# Mutating a nanobody against a Pseudomonas Hpt domain-containing protein

The target is an Hpt domain-containing protein from Pseudomonas: MLVSLMNEAREDGALLEQALASADAPLVMERLHRLVGSLAFVGGADLERHGEQLIAQVQVYGLVASTPQLHAFQRNLQVYITYLSRL

The starting nanobody, numbered sequentially along its chain: QVQLVETGGGLVQAGGSLRLSCAASGNISGVYVMGWFRQAPGKQRELVAAITRRGVAIYADSVKGRFTISRDNTKGSVYLQMNSLKPEDTAVYYCAAFSIDSSGRTSRYWGRGTQVTVSS

A model of the two together, with the target as the first chain:
Amino acid sequence: MLVSLMNEAREDGALLEQALASADAPLVMERLHRLVGSLAFVGGADLERHGEQLIAQVQVYGLVASTPQLHAFQRNLQVYITYLSRL
Amino acid sequence: QVQLVETGGGLVQAGGSLRLSCAASGNISGVYVMGWFRQAPGKQRELVAAITRRGVAIYADSVKGRFTISRDNTKGSVYLQMNSLKPEDTAVYYCAAFSIDSSGRTSRYWGRGTQVTVSS
């Protein structure tokens, strides 16, 4: 059911936000992988691709250099989850 | 351990093309991101392109529109198509693999490198 999958994506997004606040690079990577997986099931292809780019970017450049883009991603995620909740 | 072997380097005229290949072997099950870095004499090693297991790529600004990275997950191979080559692209090109363990920790592996020389 879509509501259950949306809740999983919302939860994974909140976990990513917490990991970012703690500046824990391994945890951020784990949460990104989970979230991208969740987004695949709720039809968020653009966000899924963006999250994948961030996985590559964090591995290559590190968390500090990637933090602004991760925050932008979080904002886009919130917009998308809100959109889904009103369908 | 992951072993990486690059092929396809060489000498090419400016404006020409080359295709680099990298074969990964060993314990590659954890390798999510693969890519290419380059190092010119006297400069630091810099990213050229990277690609995830799901085929999503990032590029350095200096190569966008000219270089394309691709990946064959079944062979454990990554490729770099380099078009419209410039003398500034002259460098040793290194294949890189990034593995992730179950806790999200990253290990980085390098190939020996392959020389690309672009003459005017």
């Amino acid at each position: 059911m879509l509501v259950s999958l949306m809740n999983e994506a919302r939860e994974d997004g909140a976990l990513l936000e917490q990991a970012l606040a703690s500046a824990d690079a391994p945890l951020v990577m784990e949460r990104l992988h989970r979230l991208v997986g969740s987004l695949a099931f709720v039809g968020g292809a653009d966000l899924e691709r963006h999250g994948e780019q961030l996985i590559a970017q964090v591995q290559v450049y590190g968390l500090v250099a990637s933090t602004p883009q991760l925050h932008a991603f979080q904002r886009n995620l919130q917009v998308y989850i809100t959109y889904l909740s009103r369908l | 351990q992951v072993q990486l072997v690059e092929t396809g380097g060489g000498l090419v005229q400016a404006g020409g093309s080359l295709r680099l290949s990298c074969a990964a072997s060993g314990n590659i099950s954890g390798v999510y991101v693969m890519g290419w870095f380059r190092q010119a004499p006297g400069k630091q090693r810099e990213l050229v392109a990277a690609i995830t297991r799901r085929g999503v790529a990032i590029y350095a600004d200096s190569v966008k529109g000219r270089f394309t990275i691709s990946r064959d997950n079944t062979k454990g191979s990554v490729y770099l198509q380099m078009n419209s080559l410039k003398p500034e692209d002259t460098a040793v090109y290194y294949c890189a693999a990034f593995s992730i363990d179950s806790s999200g920790r990253t290990s980085r592996y390098w190939g020996r490198g392959t020389q690309v020389t672009v003459s005017s």

All structures and binding effects described here are computed predictions, with no measurements behind them.

## Trial 1: Y32K

Y32K, in the binder's CDR1, ranks far lower than the starting design. The tyrosine lies against target H33 and I55 and hydrogen-bonds to target E52, while the lysine variant cannot be placed reliably. Lysine could in principle pair with that glutamate, but it probably cannot replace the ring's broad, rigid surface.

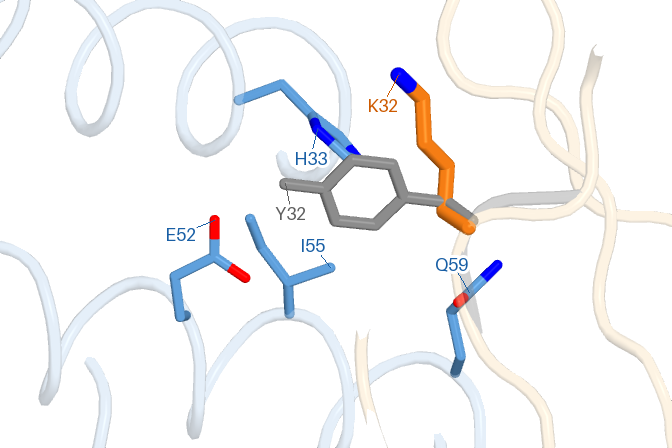
Y32K, with the old side chain in gray, the new one in orange and target H33, E52, I55 and Q59 in blue. Dashes in these pictures mark polar contacts in a single prediction; the text goes by what most predictions agree on, which may be fewer bonds.

## Trial 2: R54Y/R105W

With R54Y/R105W, the design ranks far lower. Binder R54, in CDR2, forms salt bridges with target E48 and E52, whereas R105, in CDR3, only grazes target P26. The variant has no dependable binding geometry. Removing a positive charge from an acidic patch is the likelier cause, though the two mutations are not separated.

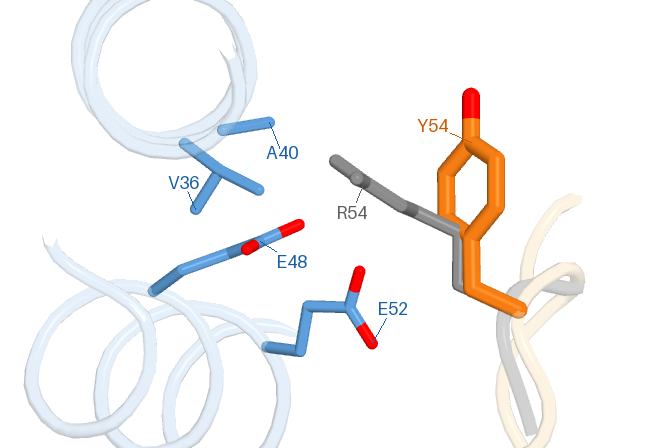
R54Y near target V36, A40, E48 and E52.

## Trial 3: S103W

S103W leaves the ranking about the same, so the starting design stays. Serine and tryptophan both merely brush target P26 from this CDR3 position. The large ring apparently finds little surface to bury.

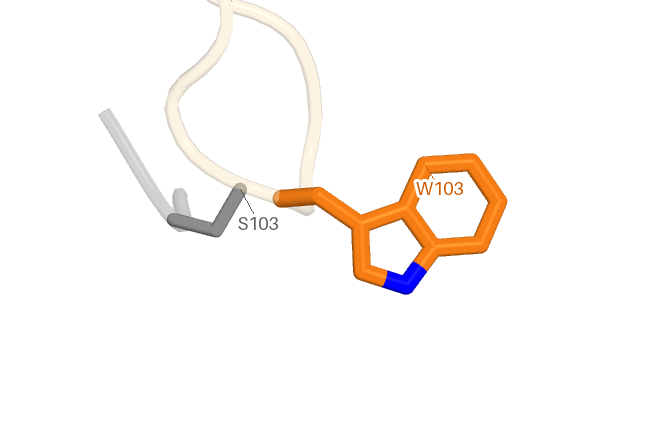
S103W, with the old binder overlaid on the new pose and no target residue close enough to draw.

## Trial 4: I58L

The CDR2 swap I58L ranks lower. Isoleucine reaches target Q53, A56 and Q57, but leucine misses Q53. New contacts from binder I100 to target M29 and from binder T106 to target Q59 do not compensate. The two side chains are isomers, so isoleucine's branch near the backbone may simply fit this helix better.

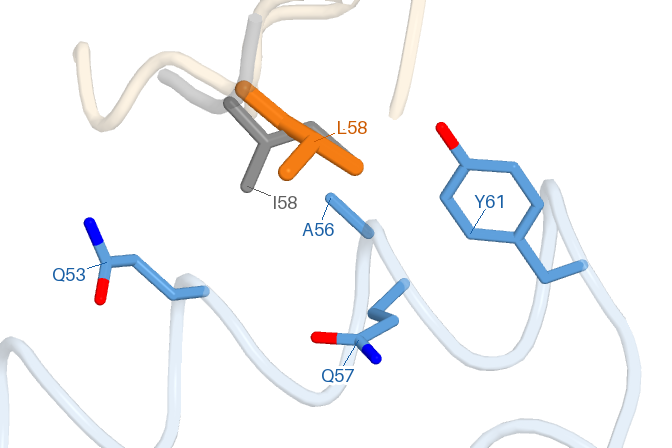
I58L beside target Q53, A56, Q57 and Y61.

## Trial 5: V56Y

V56Y, also in CDR2, ranks higher and becomes the working design. Tyrosine keeps valine's contacts with target R49 and E52 and gives up Q53, which now hydrogen-bonds to the backbone of binder A57. The I100 and T106 contacts from trial 4 reappear, and binder I58 loses target Q57. A flat ring plausibly suits the long arginine and glutamate side chains better than a small valine does.

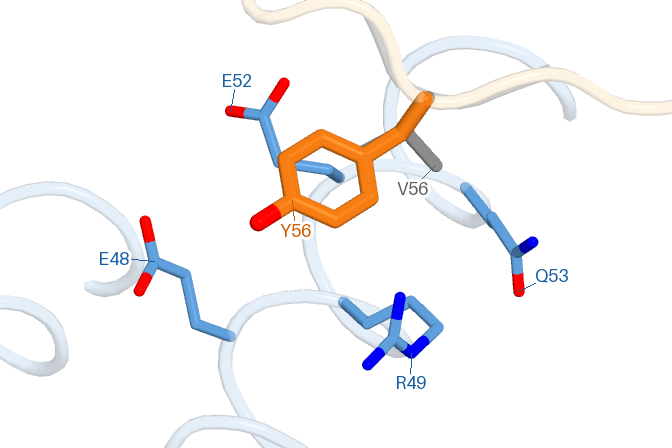
V56Y with target E48, R49, E52 and Q53.

## Trial 6: I100L/T106S

The CDR3 pair I100L/T106S ranks higher and joins Y56 in the working design. Leucine touches target M29 as isoleucine did, and serine hydrogen-bonds to target Q59 where threonine only rested against it. Elsewhere, binder Y56 gains contact and a hydrogen bond with target E48, while binder R105 leaves target P26. The added hydrogen bonds may explain the gain, but neither mutation can be credited alone.

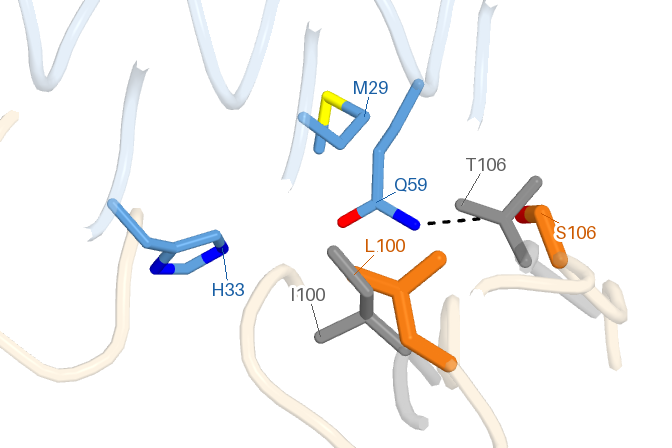
I100L/T106S near target M29, H33 and Q59.

## Trial 7: A50K/Y56V

A50K/Y56V ranks far lower than the working design, and its position on the target is uncertain. Binder A50, in CDR2, sits at the edge of contact with target V60, where a long, charged lysine may be hard to accommodate. The variant also removes the tyrosine that meets target E48, R49 and E52, so both mutations could contribute.

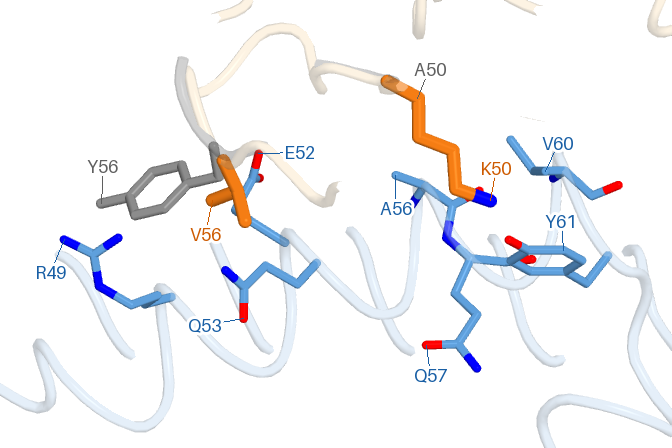
A50K/Y56V overlaid on the earlier design's pose, with target R49, E52, Q53, A56 and V60 among the residues drawn.

## Trial 8: Y56V

On its own, Y56V ranks lower. Valine touches target E52 and Q53 but loses E48 and R49, and the backbone hydrogen bond from binder A57 to Q53 disappears. This supports the value of the ring. The drop is milder than in trial 7, suggesting that A50K adds its own penalty there.

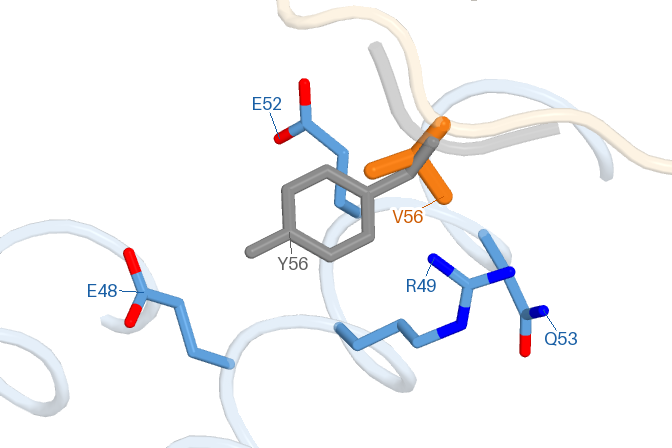
Y56V beside target E48, R49, E52 and Q53.

## Trial 9: L100N

The ranking hardly moves with L100N, and the working design keeps its leucine. Asparagine gives up target M29 and only skims target Q59, while binder R108 loses its hydrogen bond to the Q59 backbone. The contacts do not explain why these losses cost so little, but a hydrophobic residue seems optional here.

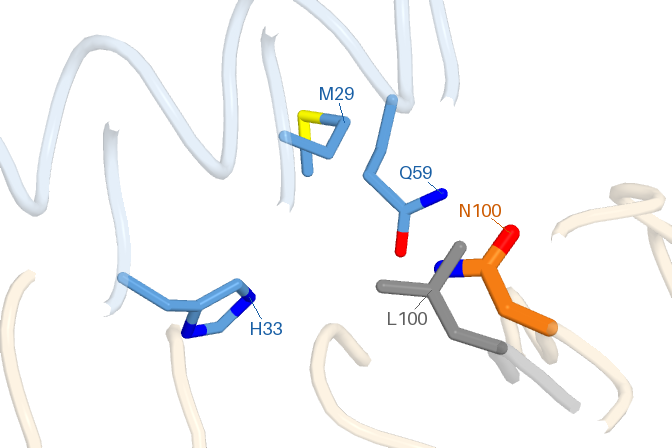
L100N near target M29, H33 and Q59.

## Trial 10: Y56V/F98Y

Combining Y56V with F98Y, in CDR3, ranks far lower. Valine repeats the losses of trial 8, while Y98 meets target Q59 and V60 just as phenylalanine did. Binder L100 also loses target M29, and binder R108 loses its bond to the Q59 backbone. Since Y56V alone costs less, the added hydroxyl probably hurts, perhaps because it is poorly accommodated near the nonpolar V60.

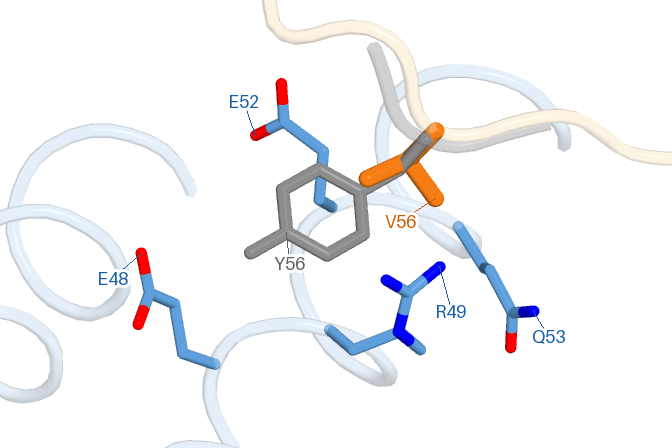
Y56V, one of the two mutations, with target E48, R49, E52 and Q53.

## Trial 11: Y32T/S103T

Y32T/S103T ranks far lower. Binder T32 hydrogen-bonds to target Q59 but abandons the tyrosine's partners, H33, E52 and I55. Binder L100 picks up target H33, yet binder V33 loses Q59 and binder Y56 loses target E48. T103 stays at the fringe, near target P26 and E30. Given trials 1 and 3, the missing ring is the more plausible cause.

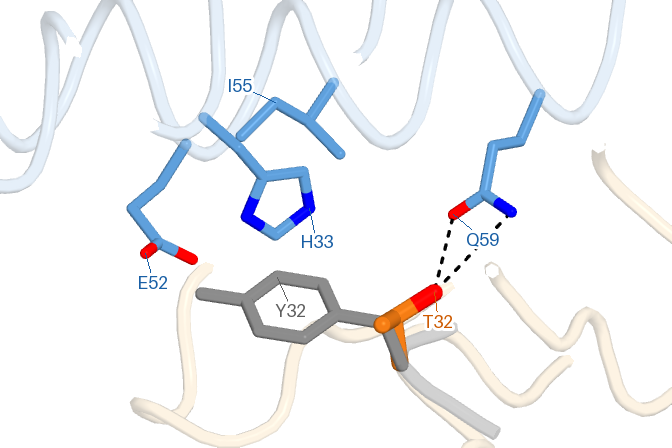
Y32T with target H33, E52, I55 and Q59.

## Trial 12: T52Y

The CDR2 mutation T52Y ranks far lower. The binder's threonine sits against target E52 and hydrogen-bonds to it, and with tyrosine no trustworthy complex emerges. Both carry a hydroxyl, but tyrosine holds it much farther out, on a ring that probably does not fit.

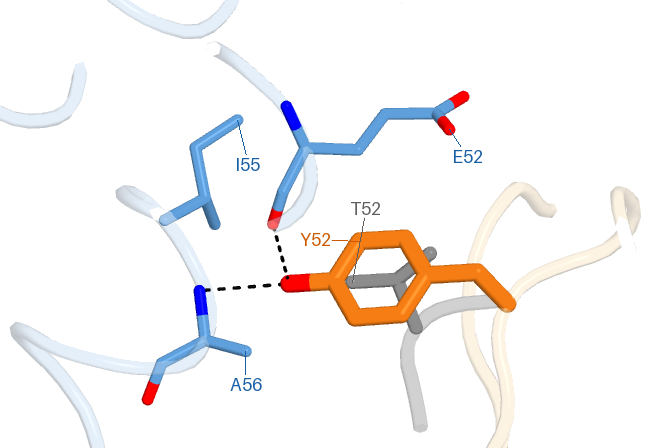
T52Y facing target E52, I55 and A56.

## Trial 13: Y56P/L100I

With Y56P/L100I, the design ranks lower. Proline retains target R49 and E52 but cannot hydrogen-bond to E48. Isoleucine touches target M29 and Q59, while binder S106 loses its hydrogen bond to Q59. Because position 100 tolerates even asparagine, losing the tyrosine is the stronger suspect, though it is not isolated here.

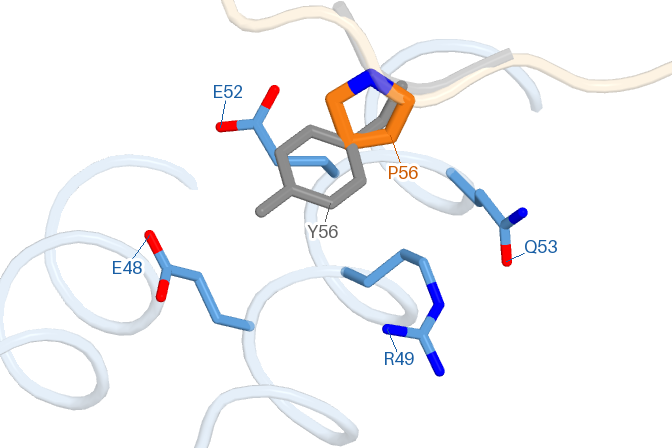
Y56P beside target E48, R49, E52 and Q53.

## Trial 14: S99T

S99T, in CDR3, ranks higher and is carried into the working design. Serine makes only marginal contact with target Q59, whereas threonine hydrogen-bonds to it through its own backbone. Binder L100 gains target H33 and binder R105 regains target P26, although binder R54 loses its salt bridge to target E52. Since the new bond uses the backbone, the added methyl may act by adjusting the loop's shape.

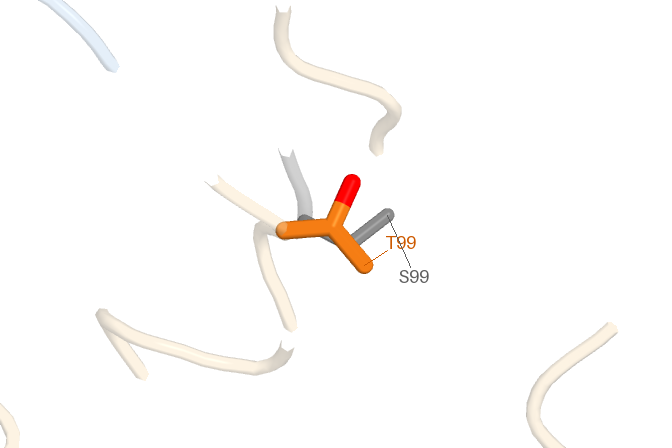
S99T, with no target residue close enough to draw.

## Trial 15: Y32H/T52S

Y32H/T52S ranks far lower, with no reliable placement on the target. Both original binder residues touch and hydrogen-bond to target E52, and Y32 also covers target H33 and I55. The swaps look conservative, but histidine is shorter than tyrosine and serine lacks threonine's methyl. Either could loosen the fit around E52.

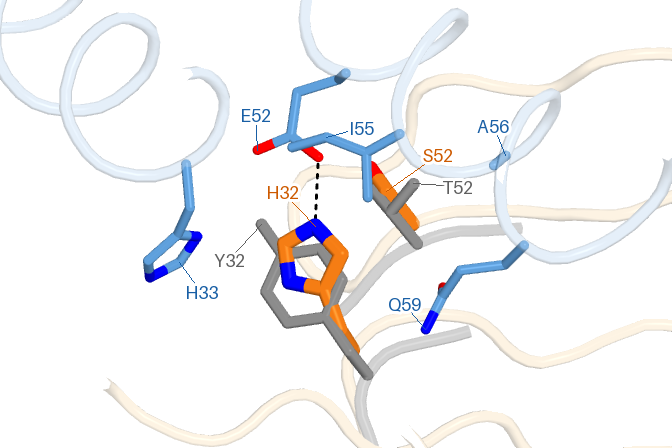
Y32H/T52S with target H33, E52, I55, A56 and Q59.

## Trial 16: Y56R/I58N

Y56R/I58N ranks far lower and leaves the binding geometry unresolved. In the working design, Y56 lies along target R49 and E52, and I58 covers target Q53 and A56. Arginine might be repelled by R49, and asparagine removes nonpolar surface, but their separate effects are unknown.

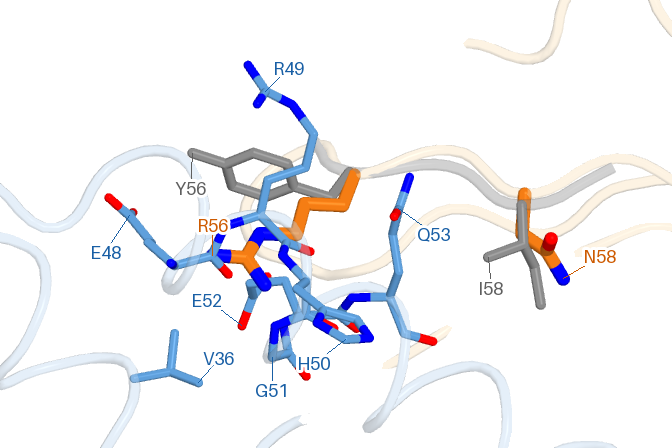
Y56R/I58N overlaid on the earlier design's pose, with target E48, R49, E52 and Q53 among the residues drawn.

## What the predictions favor

The best design is that of trial 14, carrying V56Y/S99T/I100L/T106S. It ranks far higher than the start, and its interface is predicted with confidence.

Its sequence is: QVQLVETGGGLVQAGGSLRLSCAASGNISGVYVMGWFRQAPGKQRELVAAITRRGYAIYADSVKGRFTISRDNTKGSVYLQMNSLKPEDTAVYYCAAFTLDSSGRSSRYWGRGTQVTVSS

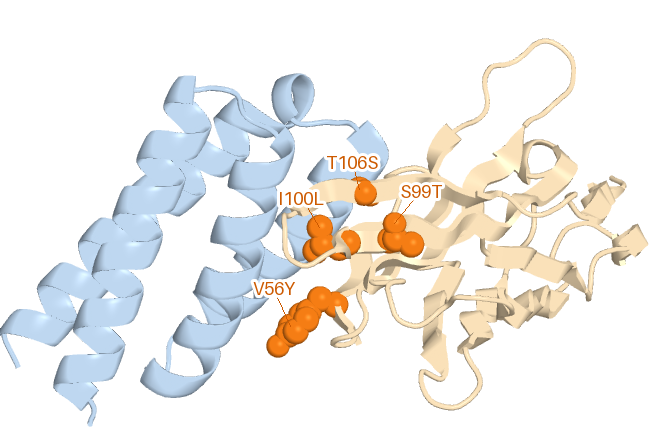
The final complex, with the target in pale blue, the binder in pale orange and the mutated side chains as orange spheres.

Around target E48 and E52, the predictions favor tyrosine at binder position 32, threonine at 52 and arginine at 54. Y32 and T52 hydrogen-bond to E52, and R54 forms a salt bridge with E48. Every variant that alters one of these three ranks far lower. Next to them, position 56 does best with tyrosine lying along target R49 and E52, and position 58 with isoleucine over target Q53 and A56.

Target V60 is met by hydrophobic side chains: binder F98 and the framework residues F37 and L47, the last two untested. Target Q59 takes hydrogen bonds from the T99 backbone and from S106, while binder R108 bonds to the backbone of Q59 and V60.

Binder positions 100 and 103 appear more forgiving. The predictions argue against replacing Y32, shrinking Y56 or adding bulk at 52 and, on less direct evidence, against lysine at 50 or an extra hydroxyl at 98.